Designing a nanobody against a YlxR family protein

The surface this nanobody covers on the YlxR family protein of Candidatus Stercoripulliclostridium has two parts: a set of strands with their adjoining loops, and a helix near the end of the chain. Both mix greasy side chains with polar groups.

Target: MYTPERMCAVCRKRLPKEKLLRIAVNSDGVRVDFSGKLQGRGAYLCKDSACIDKCIKKRMLERILKTEVPSQIYETLQSVRNGQEKAE

Starting nanobody: QVQLQESGGGLVAAGGSLRLSCAASGNIDNILSIGWYRQAPGKERELVASIIGGFRIRYADSVKGRFTISRDNAKNTVYLAMASLKPEDTAVYYCAARVLPAFLTGRSTEGPTDYWGQGTQVTVSS

The two are predicted to dock like this:
């Protein structure tokens, strides 16, 4: 069973969608989409730490998604990148 | 909201095995991380194992090689397979999930919310 490929917005590599992390945007705002089921436009990043790190460091999502991106979205990416979460 | 229900705890001899289950229900598509914490009498609650983003796994050093976390997406259930159990593994084990808020705008101030199960006792006898 094949999954459609998408391009990572950071490194521009094409991979099956399941190997990419999706960021969804619609009229309600922006969210990291772990299920792949959220409605809206999607941008995709490699799950590789290098692409996630570059995206955070250069704050690339606003350009990629062409919308204002809340800082909480970058905080979520940082949590995924680190694999550890602060209790809050 | 997410609801978490643990099961599988009990009494086991040292060297034995148990498998804990955590059934998740509610708005589970918003889970950033889900996993297991434990608290022994007189000690602080500590991370045992978690799955982050559905793909990244972390273990406490004290359980590496002995415990395995896994997920059955069809059943929305996370498992902790515990092997080579030691008396120091005796604790209440909690399933916990960190859940993202819904879609966020530039005005949003909401952060993740943590949900906890009620806990299941694991007792390892020498």
């Amino acid at each position: 069973m094949y999954t459609p490929e998408r391009m990572c917005a950071v490194c521009r590599k094409r991979l099956p969608k399941e190997k990419l992390l999706r960021i969804a945007v619609n009229s309600d705002g922006v969210r990291v989409d772990f299920s792949g089921k959220l409605q809206g436009r999607g941008a995709y990043l490699c799950k590789d730490s290098a692409c996630i790190d570059k995206c955070i460091k250069k704050r690339m999502l606003e350009r990629i998604l062409k919308t204002e991106v809340p800082s909480q979205i970058y905080e979520t990416l940082q949590s995924v990148r680190n694999g550890q979460e602060k209790a809050e | 909201q997410v609801q978490l229900q643990e099961s599988g705890g009990g009494l086991v001899a040292a060297g034995g095995s148990l498998r804990l289950s955590c059934a998740a229900s509610g708005n589970i598509d918003n889970i950033l991380s889900i996993g297991w914490y434990r608290q022994a009498p007189g000690k602080e609650r500590e991370l045992v194992a978690s799955i982050i983003g559905g793909f990244r796994i972390r273990y406490a050093d004290s359980v590496k090689g002995r415990f395995t976390i896994s997920r059955d997406n069809a059943k929305n259930t996370v498992y902790l397979a515990m092997a080579s159990l030691k008396p120091e593994d005796t604790a209440v084990y909690y399933c916990a999930a960190r859940v993202l808020p819904a879609f966020l705008t530039g005005r949003s101030t909401e952060g993740p919310t943590d949900y906890w199960g009620q806990g299941t006792q694991v007792t390892v006898s020498s």

At the outset, the nanobody's CDR1 loop meets target Arg31, Phe34 and Ser35, CDR2 rests against the helix around target Val80, and CDR3 spans strands and helix. Every structure and binding effect described here is computed, not measured. Each candidate makes substitutions in the reference, the best nanobody so far, and replaces it only by coming out ahead.

The first candidate changes Ile31 to Phe and Leu32 to Val in CDR1, for a large predicted loss. In the reference, Ile31 grazes target Phe34 and Leu32 rests against it. The candidate cannot be placed reliably on the target, so the cause is unclear.

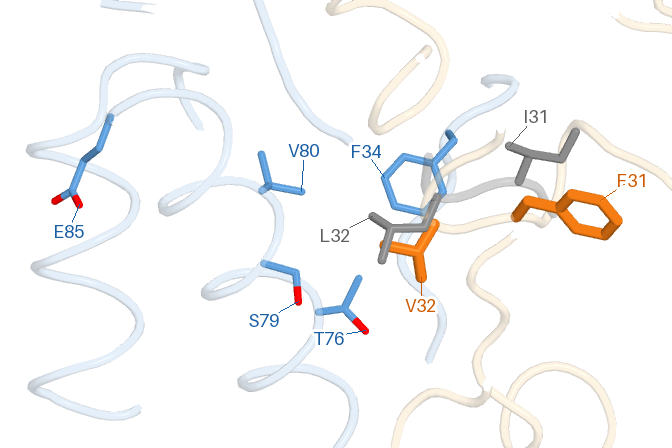
Ile31 to Phe and Leu32 to Val, with old side chains gray, new ones orange and target residues, including Phe34 and Ser79, blue. Only one of the repeated predictions is pictured each time, with dashes for its possible hydrogen bonds; the discussion ignores those that don't recur across predictions.

In CDR2, Arg56 to Thr with Arg58 to Lys comes out behind in the prediction. Thr56 touches target Gly83 and Gln84 but lacks arginine's hydrogen bond to the backbone of target Val80. That bond may be the cost, since position 58 has no stable contact either way.

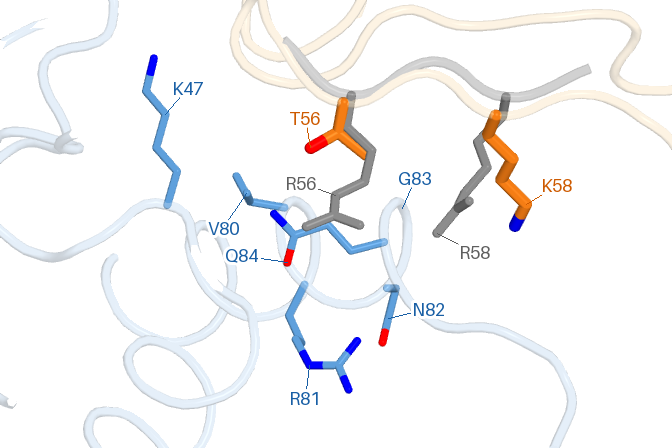
Arg56 to Thr and Arg58 to Lys near target Val80, Gly83 and Gln84.

With Leu32 to Ile and Leu100 to Met, the predicted effect is negative. Both leucines lie against target Phe34, and Leu100, in CDR3, also meets target Thr76. The replacements stay hydrophobic, hinting that shape matters, but there is no dependable structure to check.

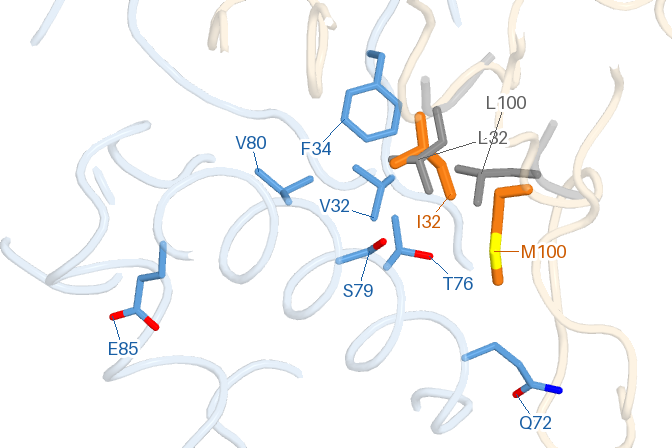
Leu32 to Ile and Leu100 to Met around target Phe34 and Thr76.

Ile31 to Met with Gly106 to Met gives a predicted gain. Position 31 still only brushes target Phe34. In CDR3, however, where glycine hardly reached the target, Met106 lies along its Glu68, Val69 and Pro70. The extra buried surface is a plausible cause, though neither substitution is isolated. Both enter the reference.

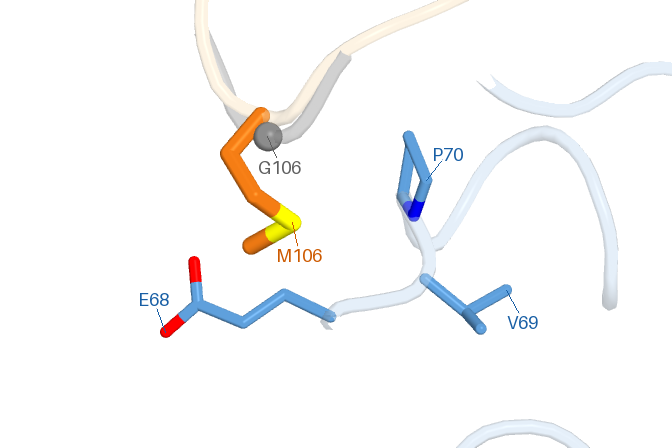
Gly106 to Met beside target Glu68, Val69 and Pro70.

A candidate with Leu32 to Val and Leu100 to Ala is less likely to bind, by the model. Both smaller residues still reach target Phe34, but Ala100 loses target Thr76, and binder Phe55 leaves target Val80. New contacts elsewhere apparently fail to compensate.

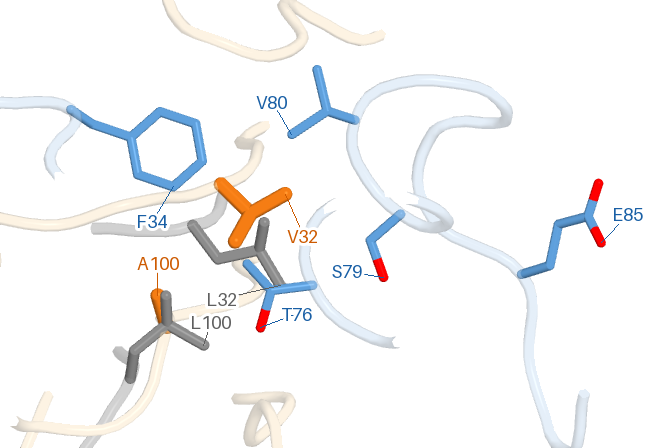
Leu32 to Val and Leu100 to Ala near target Phe34, Thr76 and Val80.

Changing Leu104 to Asp and Thr105 to Asn in CDR3 brings a predicted loss. Asp104 keeps the backbone hydrogen bond to target Val30 and adds a salt bridge to target Arg31, while Asn105 bonds to the backbone of target Asp28. Stripping water from a charge beside target Pro70 and Ile73 may cost more than these bonds return. Binder Met106 also loses target Val69.

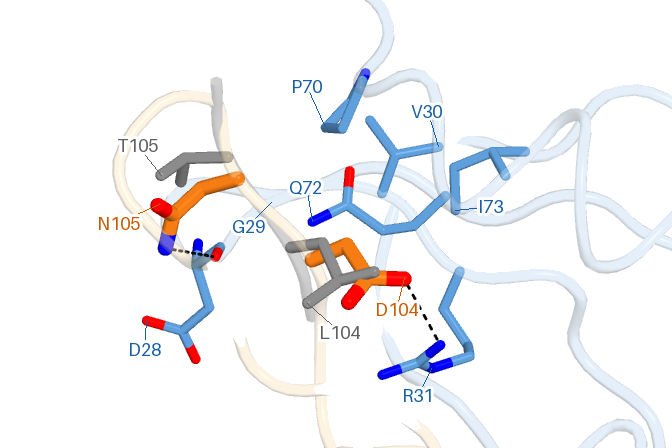
Leu104 to Asp and Thr105 to Asn among target Asp28, Arg31 and Pro70.

Leu32 to Trp with Ser108 to Asp falls far behind in the prediction. Trp32 stays on target Phe34 and trades target Ser79 for Val80, while position 108 keeps its backbone bond to target Gln72. Such modest contact changes do not explain the size of the drop.

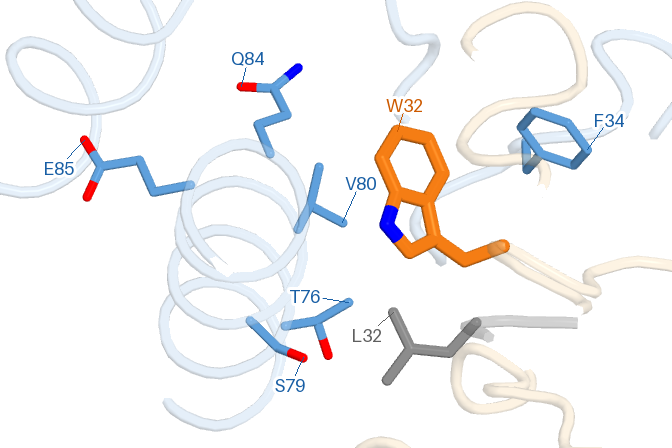
Leu32 to Trp beside target Phe34, Ser79 and Val80.

For Gly53 to Asn alone, the predicted effect is strongly negative. This CDR2 glycine sits at the edge of target Phe34, and the candidate yields no trustworthy complex. The loop may need glycine's small size or its unusual backbone freedom.

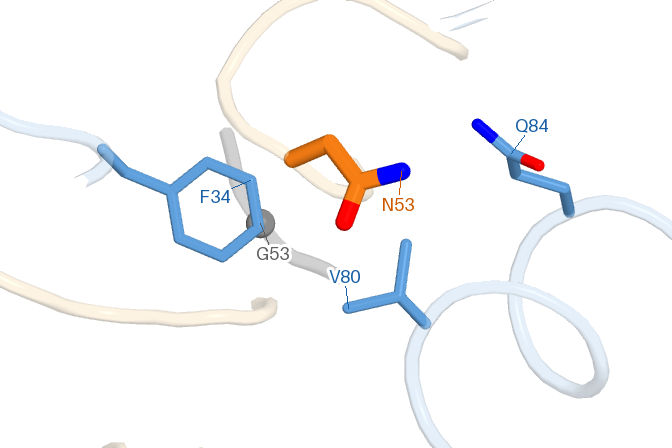
Gly53 to Asn near target Phe34, Val80 and Gln84.

Arg58 to Leu leaves the prediction essentially level, so the reference keeps arginine. The old side chain skims target Gly83 and Gln84, and the new one only Gly83, as suits a peripheral position.

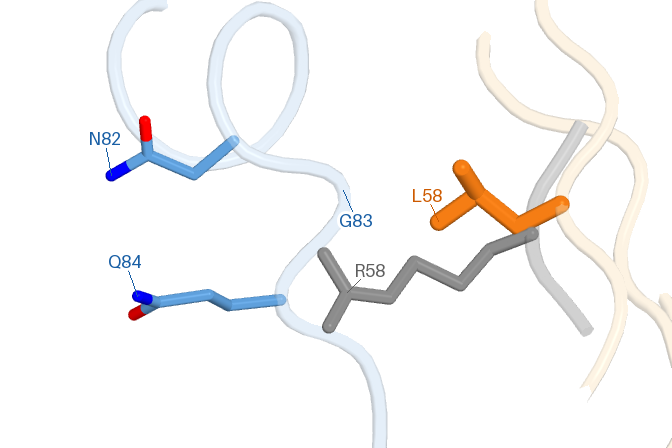
Arg58 to Leu near target Gly83 and Gln84.

Pairing Arg98 to Tyr with Phe103 to Ser in CDR3 produces a predicted loss. Phe103 nestles among target Ala24, Asn26, Asp28 through Arg31, and Leu38, whereas serine retains only Asp28. Vacating that site probably outweighs the new contact between Tyr98 and target Glu85.

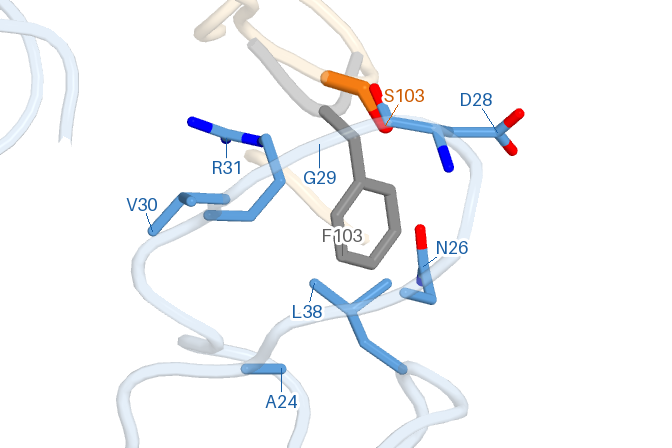
Phe103 to Ser among target Ala24, Asn26, Asp28 and Leu38.

Asn30 to Asp with Leu32 to Glu comes out far ahead in the prediction. Asp30 exchanges hydrogen bonds to the backbone of target Val32 and Phe34 for a salt bridge with target Arg31, despite the like charge of target Asp33 nearby. Glu32 still leans on target Phe34 and now hydrogen-bonds to target Ser79. Each acid seems to find a suitable partner, and both join the reference.

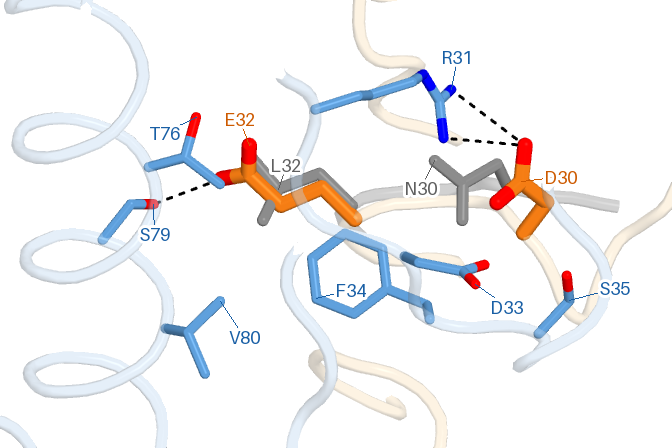
Asn30 to Asp and Leu32 to Glu with target Arg31, Phe34 and Ser79.

Gly53 to Pro causes a large predicted loss. Proline makes fuller contact with target Phe34, but binder Asp29 and Leu100 stop packing against target Ser35 and Arg31, respectively. As with asparagine, replacing this glycine may disturb how the loops sit.

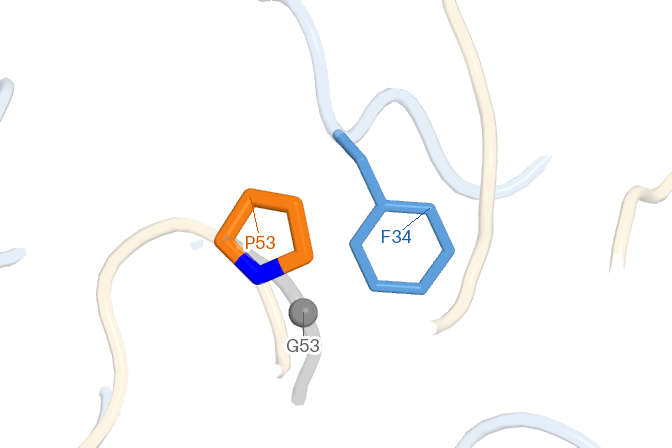
Gly53 to Pro beside target Phe34.

With Glu32 to Tyr and Leu100 to Asp, the nanobody is much less likely to bind, by the model. No reliable arrangement emerges, but the pair removes the acid bonded to target Ser79 and puts a charge where leucine covered target Phe34 and Thr76. Either could hurt.

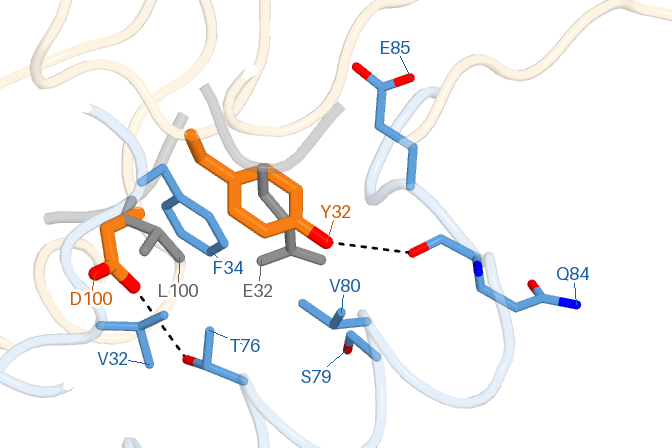
Glu32 to Tyr and Leu100 to Asp near target Phe34, Thr76 and Ser79.

Phe55 to Leu with Leu104 to Asp has a strongly negative predicted effect. In the reference, Phe55 of CDR2 lies against target Lys47 and Val80, and Leu104 against target Pro70 and Gln72. The new placement is uncertain, though both substitutions plausibly give up useful hydrophobic surface.

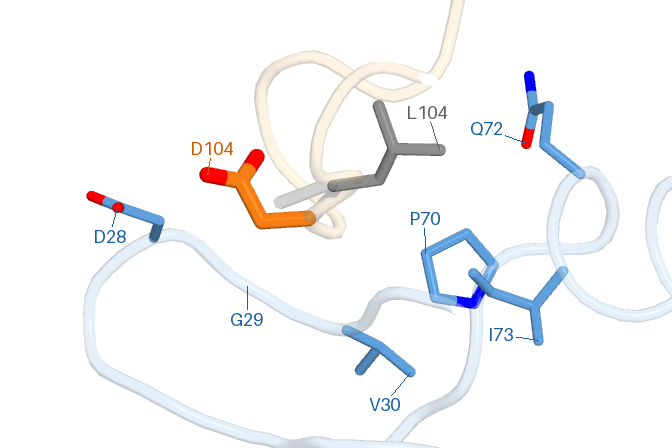
Leu104 to Asp near target Val30, Pro70 and Gln72.

Reverting Asp30 to Asn and Met31 to Ile means a large predicted loss. The salt bridge to target Arg31 becomes a hydrogen bond with some packing, while position 31 remains marginal to target Phe34. The lost charge is the visible suspect, but methionine may also matter.

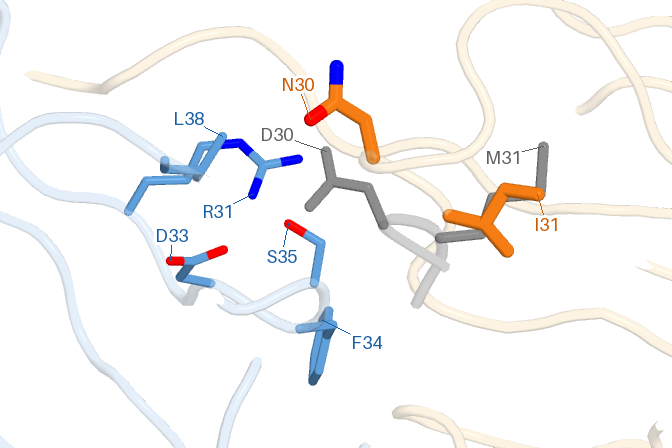
Asp30 to Asn and Met31 to Ile near target Arg31, Asp33 and Phe34.

Glu32 to Leu with Arg98 to His comes out behind in the prediction. Leucine touches target Phe34 and Ser79, but its side chain cannot hydrogen-bond, and His98 loses arginine's faint contact with that serine. This is consistent with a useful bond from Glu32, without isolating it.

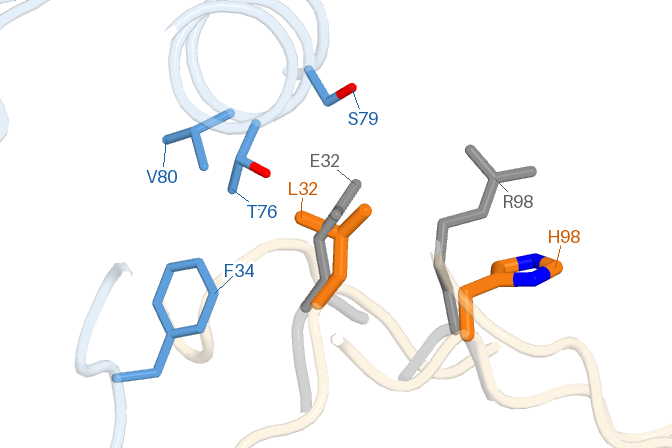
Glu32 to Leu and Arg98 to His near target Phe34 and Ser79.

For Pro101 to Gly in CDR3, the predicted effect is positive, and the reference takes it on. Both residues hydrogen-bond to target Arg31 through their backbone, so the contacts offer no explanation. A more flexible loop may settle more comfortably.

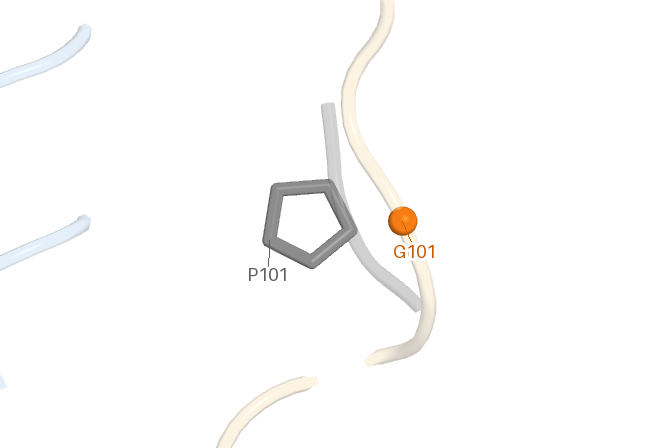
Pro101 to Gly, with no target residue close enough to be drawn.

Phe103 to Trp registers a predicted loss. The larger ring meets the same target residues, Ala24 and Leu38 among them, but binder Leu100 loses its backbone bond to target Arg31. Taken with the serine candidate, this suggests a site sized for phenylalanine.

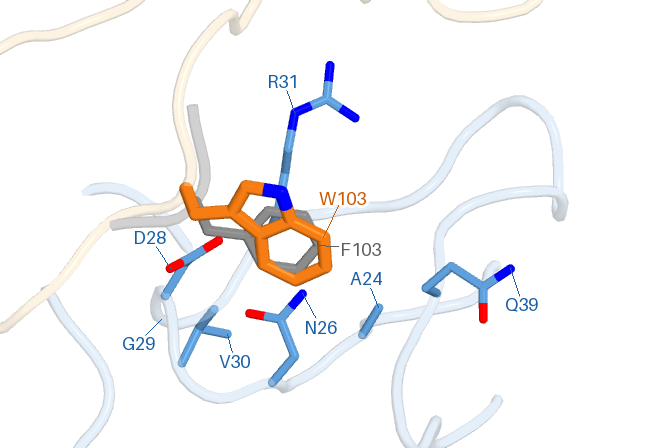
Phe103 to Trp among target Ala24, Asn26 and Arg31.

Asp30 to Asn on its own makes binding less likely, by the model. Asn30 bonds to the backbone of target Val32 and Phe34 but gives up the salt bridge to target Arg31, and several CDR3 contacts shift. Since the two side chains are similar in shape, charge is the likely difference.

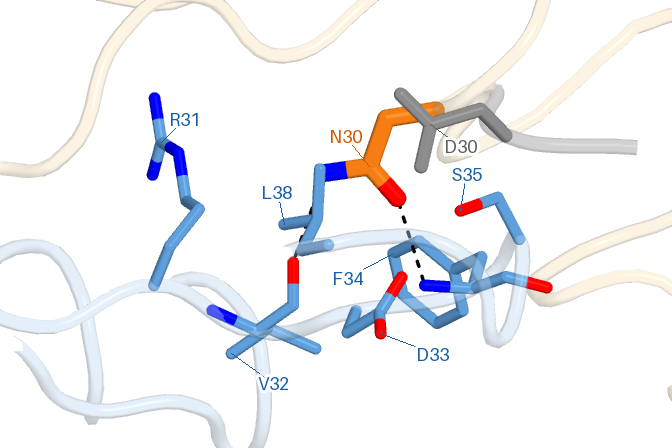
Asp30 to Asn with target Arg31, Val32 and Phe34.

The best design overall carries Asn30 to Asp, Ile31 to Met, Leu32 to Glu, Pro101 to Gly and Gly106 to Met. It shows a large predicted gain over the start, with a confidently modelled interface.

Final nanobody: QVQLQESGGGLVAAGGSLRLSCAASGNIDDMESIGWYRQAPGKERELVASIIGGFRIRYADSVKGRFTISRDNAKNTVYLAMASLKPEDTAVYYCAARVLGAFLTMRSTEGPTDYWGQGTQVTVSS

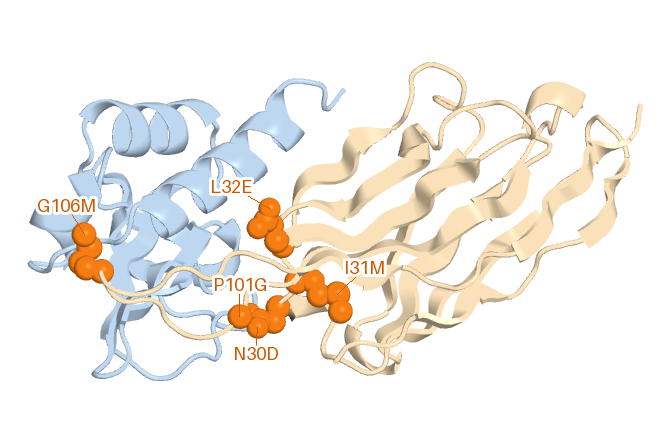
The final complex, with the target pale blue, the nanobody pale orange and the substituted side chains as orange spheres.

Against this target, the predictions favor acids in CDR1: Asp30 facing target Arg31, and Glu32 lying across target Phe34 to reach Ser79. In CDR3 they favor hydrophobic side chains, with Leu100 on target Phe34 and Thr76, Phe103 against the strands, and Leu104 and Met106 around target Pro70, along with a flexible glycine at 101. In CDR2, the best design keeps hydrophobic Ile52 and Phe55 on target Val80.

The predictions argue against replacing binder Gly53, enlarging Phe103 or neutralizing Asp30. Paired substitutions add more tentative warnings against shrinking Leu100 or Phe103, placing large aromatics at 32, and putting acids at 100 or 104, even where a new salt bridge is on offer.